Biochemist: An isoleucine sits beside a phenylalanine on a target helix, a greasy spot amid charged side chains. What are we looking at?

Structural biologist: A DUF2087 domain-containing protein from Clostridia, possibly just one domain of it, with a 64-residue minibinder. Every structure and binding effect here is computed, not measured.

Biochemist: The target sequence is: MLFERGLAMIKDKYKVTKEESEKVFINYFKVENGNEILSTLPSKEKKKVIVLKYIMKNFEASKKYDYKQINRKLKEIYSDYATIRRHLIDYGFMERTRDCKYYWVNERM

The starting binder is: MTLEEVREMLKPYMSKNDLDRFSNAVSVWMHRNGKEEVTMEDVVYLLELFEPADDGTLEYFKNQ

Each round mutates the binder and is compared with the best design so far. What does His31Arg + Glu51Asp do?

Structural biologist: It ranks far lower. On the binder's second helix, His31 lies against target Val31, Gly34 and Glu36, while loop residue Glu51 reaches target Lys23, Asn27, Tyr28 and Lys47. The variant has no reliable placement, so neither mutation can be singled out.

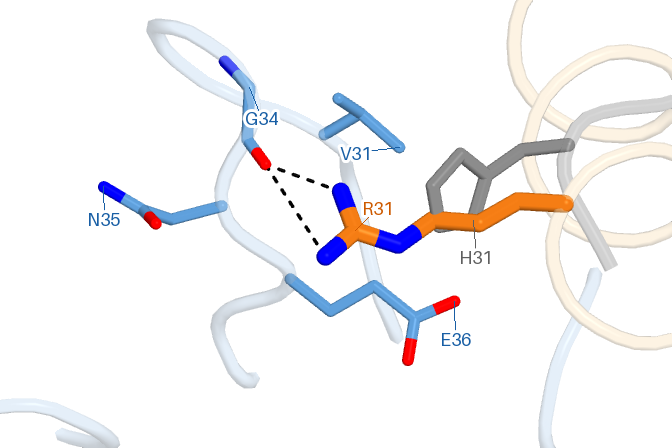
His31Arg near target Val31, Gly34 and Glu36, with the old side chain gray, the new one orange and target residues blue. In every panel, a dashed line is a polar contact in that particular model; only those that persist from model to model count as bonds in the text.

Biochemist: And Leu46Phe + Leu49Phe?

Structural biologist: Far lower too, with an uncertain binding mode. Both third-helix leucines touch target Ile26, and Leu49 also meets target Glu19 and Lys23. Two rigid rings may be too bulky here.

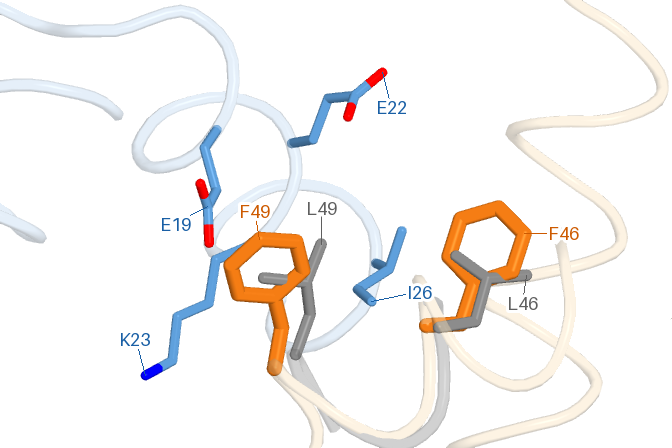
Leu46Phe + Leu49Phe, overlaid on the earlier pose, near target Glu19, Glu22, Lys23 and Ile26.

Biochemist: What about Val28Leu?

Structural biologist: That alone ranks far lower. Val28, on the second helix, nestles against target Phe25, Ile26 and Lys30. Leucine yields no dependable pose, suggesting that shape matters here as well as hydrophobicity.

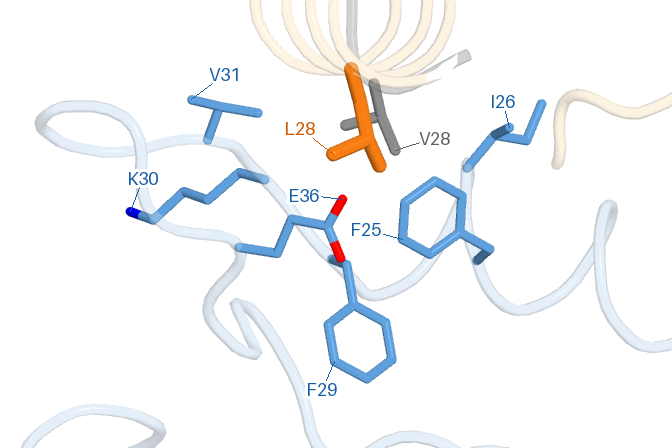
Val28Leu amid target Phe25, Ile26, Phe29 and Lys30.

Biochemist: How does Asp18Lys + Ser27Glu fare?

Structural biologist: It ranks higher and is carried forward. Neither second-helix position had a steady target contact, and now Glu27 just grazes target Val31. Binder His31 trades its packing against target Gly34 for hydrogen bonds to that residue's backbone and to target Glu36. Those may help, but neither mutation can take individual credit.

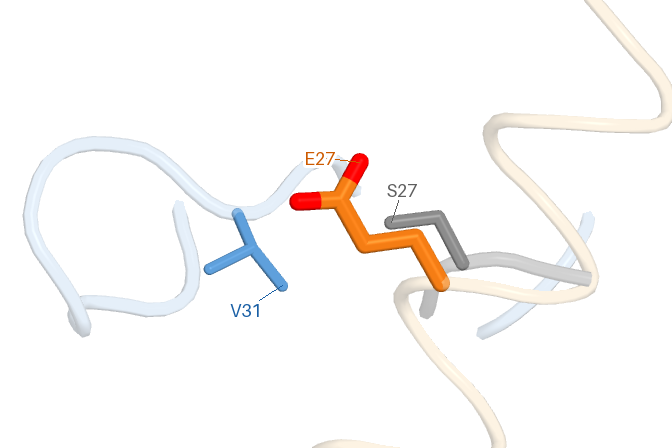
Ser27Glu beside target Val31.

Biochemist: Then Leu46Ile + Thr57Val?

Structural biologist: Higher, so both mutations stay. Ile46 only brushes target Ile26, where leucine made fuller contact, and position 57, on the fourth helix, has no steady target contact either way. Binder Arg32 also loses some packing with target Glu36. The contacts don't explain the gain.

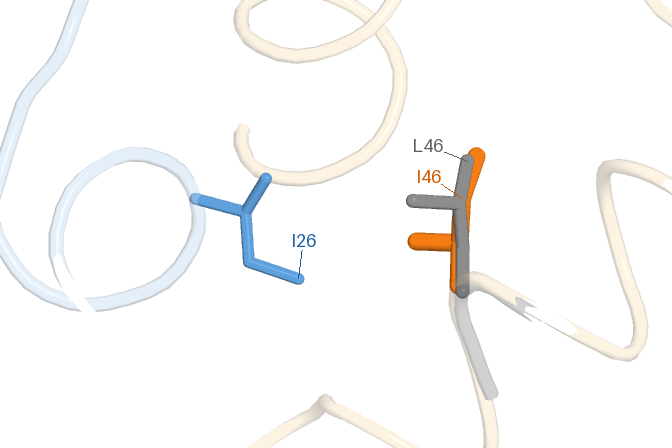
Leu46Ile beside target Ile26.

Biochemist: What comes of Arg32Tyr + Leu49Trp?

Structural biologist: The design ranks far lower and cannot be placed with confidence. Second-helix Arg32 rests against target Phe25 and forms a salt bridge with target Glu36, which neutral tyrosine cannot do. Tryptophan may also crowd Leu49's spot among target Glu19, Glu22, Lys23 and Ile26.

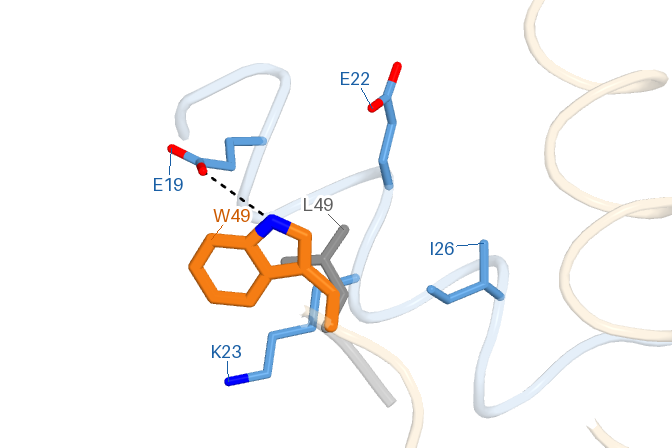
Leu49Trp near target Glu19, Glu22, Lys23 and Ile26.

Biochemist: And Lys11Arg?

Structural biologist: The ranking is about the same, so it isn't kept. This first-helix position stays positive and makes no lasting target contact. Binder Glu51 loses a salt bridge to target Lys23 without evident cost.

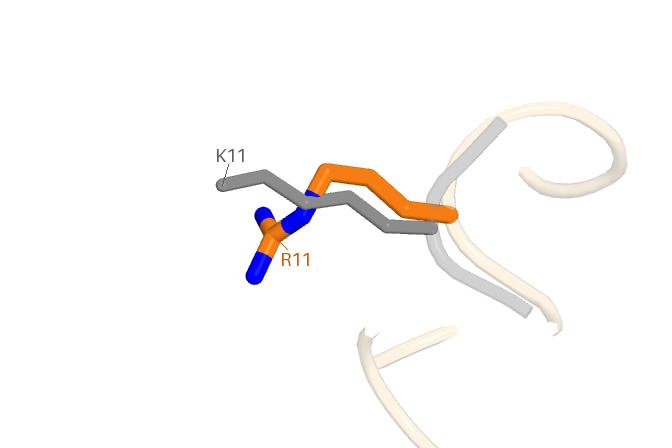
Lys11Arg, with no target residue close enough to draw.

Biochemist: How about Arg32Ser + Glu51Thr?

Structural biologist: That ranks far lower. Serine loses the bridge to target Glu36 and hardly reaches target Phe25. Threonine keeps the backbone hydrogen bond to target Asn27 but gives up the bridges to target Lys23 and Lys47 and the hydrogen bond to target Tyr28. Stripping charge and reach from both ends of the interface probably explains the drop.

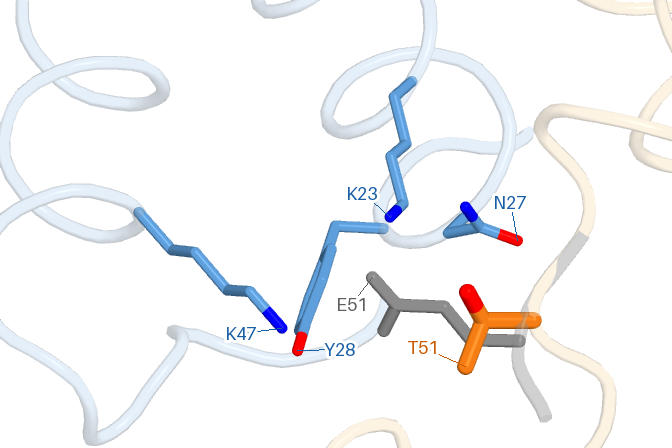
Glu51Thr near target Lys23, Asn27, Tyr28 and Lys47.

Biochemist: What does Pro52Gly do?

Structural biologist: It ranks higher and joins the best design so far. Neither residue steadily touches the target, but neighboring Glu51 gains packing against target Tyr28 while losing its bridge to target Lys23. Freed from proline's ring, the loop may seat that glutamate better.

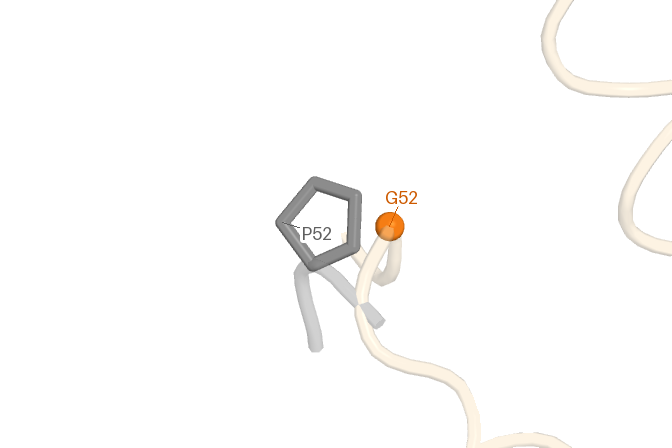
Pro52Gly, with no target residue near enough to show.

Biochemist: And Val28Trp?

Structural biologist: Lower. Tryptophan keeps target Phe25 and Ile26, leaves target Lys30, and reaches target Phe29, Val31 and Glu36, hydrogen bonding to the last. But binder Asn24 loses its hydrogen bond to the backbone of target Phe29, and binder Trp29 lets go of target Glu22. The big ring seems to win contacts at its neighbors' expense.

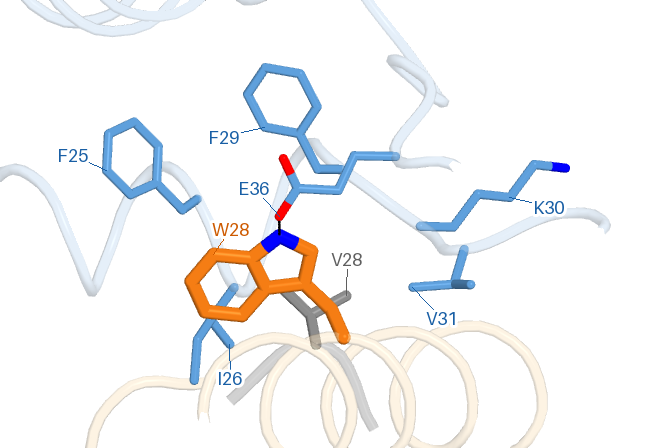
Val28Trp among target Phe25, Ile26, Phe29, Val31 and Glu36.

Biochemist: What happens with Phe50Asn + Glu51Thr?

Structural biologist: The pair ranks far lower. In the loop, Asn50 replaces light contact with target Ile26 and Asn27 by a hydrogen bond to the latter. Thr51 retains only its backbone bond to that asparagine, losing target Lys23, Tyr28 and Lys47. Binder Trp29 and Asn33 also release target Glu22. One new bond apparently cannot offset all that.

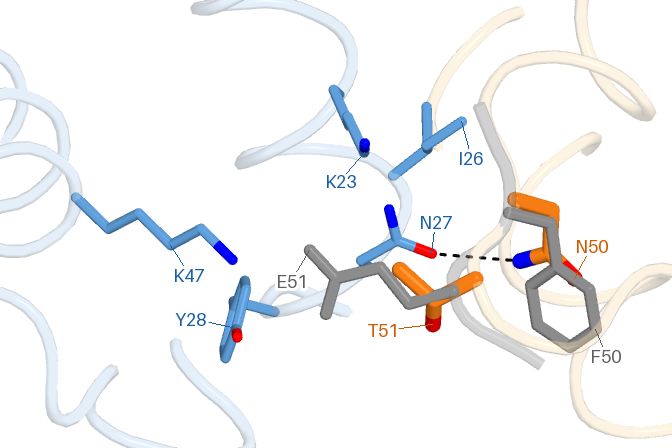
Phe50Asn + Glu51Thr near target Ile26, Asn27, Tyr28 and Lys47.

Biochemist: And Tyr45Lys + Glu51Asp?

Structural biologist: It ranks roughly level and isn't adopted. Third-helix Tyr45 touches and hydrogen bonds to target Glu22, whereas lysine finds no steady partner. The shorter Asp51 loses target Tyr28 and Lys47 but holds target Asn27 and bridges to target Lys23. Keeping the negative charge may let it compensate.

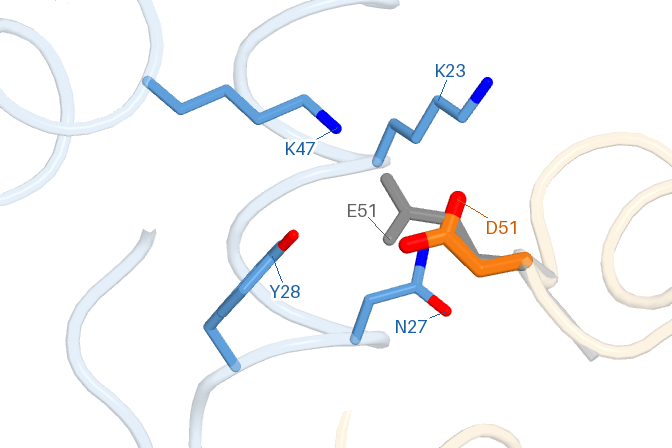
Glu51Asp near target Lys23, Asn27, Tyr28 and Lys47.

Biochemist: What about Ala25Ile + Arg32Lys?

Structural biologist: Far lower. On the second helix, Ile25 adds target Asn27 to alanine's contact with target Ile26. Lys32 stays against target Phe25 but swaps the bridge to target Glu36 for a hydrogen bond to target Tyr54. Binder His31 loses packing with target Glu36, and Trp29 and Asn33 lose contacts with target Glu22. Either crowding or the missing bridge could be responsible.

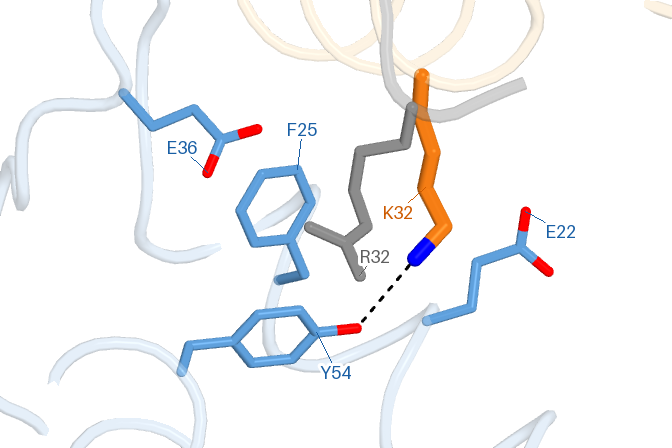
Arg32Lys near target Phe25, Glu36 and Tyr54.

Biochemist: How does Trp29His fare?

Structural biologist: Its rank is essentially unchanged, and tryptophan stays. Second-helix Trp29 leans on target Glu22 and hydrogen bonds to it, while histidine merely skims target Ile26. Binder Asn33 loses its bond to that glutamate too, so these links look dispensable, though new contacts from binder Glu27 and Arg32 may compensate.

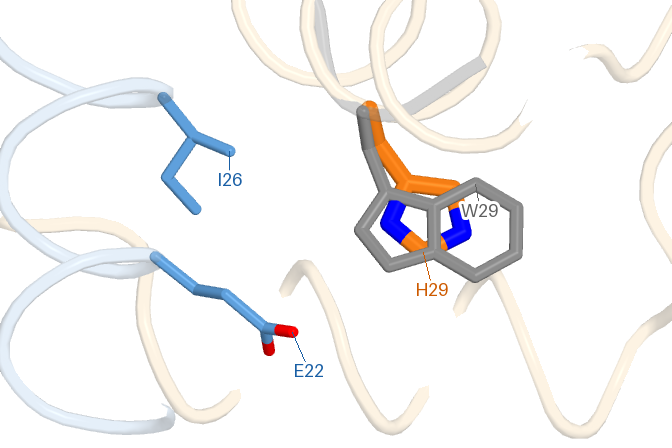
Trp29His near target Glu22 and Ile26.

Biochemist: And Ile46Lys + Glu51Asp?

Structural biologist: That combination ranks far lower. Lys46 lies against target Ile26, and Asp51 holds only target Asn27. Despite some new contacts elsewhere, binder Val28 loses target Ile26 and Lys30, and Asn24 loses its bond to target Phe29. Since Asp51 was tolerated alongside Lys45, I suspect the charge beside the hydrophobic patch, but that mutation isn't isolated.

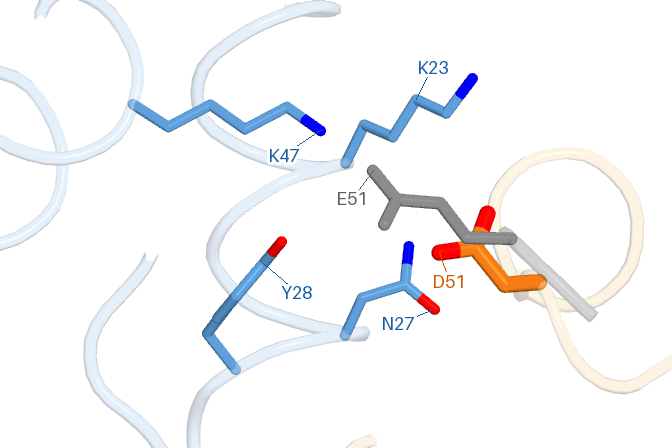
Glu51Asp shown with target Lys23, Asn27, Tyr28 and Lys47.

Biochemist: What does Tyr45Phe do?

Structural biologist: It ranks about the same and isn't kept. Without the hydroxyl, the hydrogen bond to target Glu22 disappears and the ring makes only slight contact. As with Lys45, that bond seems to matter little.

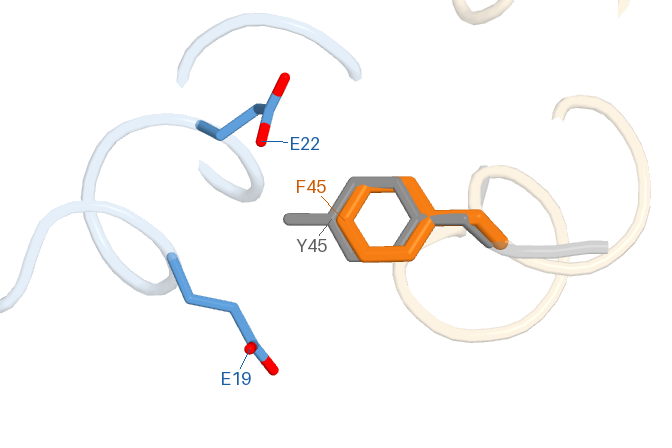
Tyr45Phe near target Glu19 and Glu22.

Biochemist: Which design comes out best overall?

Structural biologist: The one carrying Asp18Lys + Ser27Glu + Leu46Ile + Pro52Gly + Thr57Val. It ranks far higher than the start, with a confidently predicted interface.

Its sequence is: MTLEEVREMLKPYMSKNKLDRFSNAVEVWMHRNGKEEVTMEDVVYILELFEGADDGVLEYFKNQ

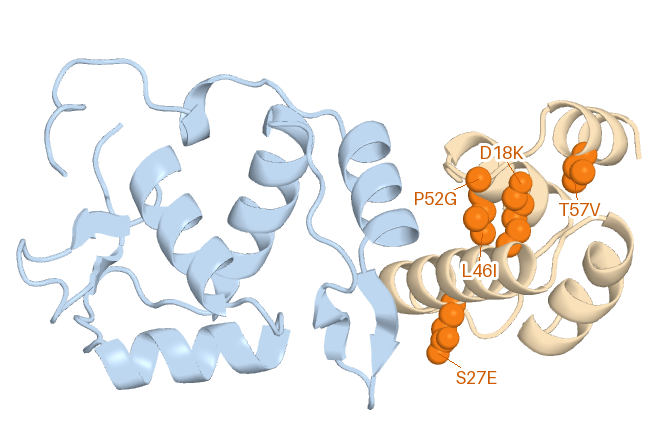
The final complex, with the target pale blue, the binder pale orange and side chains that differ from the start as orange spheres.

Biochemist: So what does this target want from a binder?

Structural biologist: The predictions favor compact hydrophobic side chains around target Phe25 and Ile26: above all binder Val28, with Ala25 and Leu49 alongside and Ile46 at the edge. Around these they favor Asn24 bonding to the backbone of target Phe29, His31 and Arg32 at target Glu36, and an acidic residue at binder position 51 facing the target's lysines, followed by glycine. Individual hydrogen bonds to target Glu22 look negotiable.

They disfavor enlarging Val28. With less certainty, because those mutations came in pairs, they also disfavor aromatics at binder position 49, lysine at 46, threonine at 51 and replacing Arg32. The gains all come from positions with little direct contact, so the predictions favor preserving the central fit and adjusting its surroundings.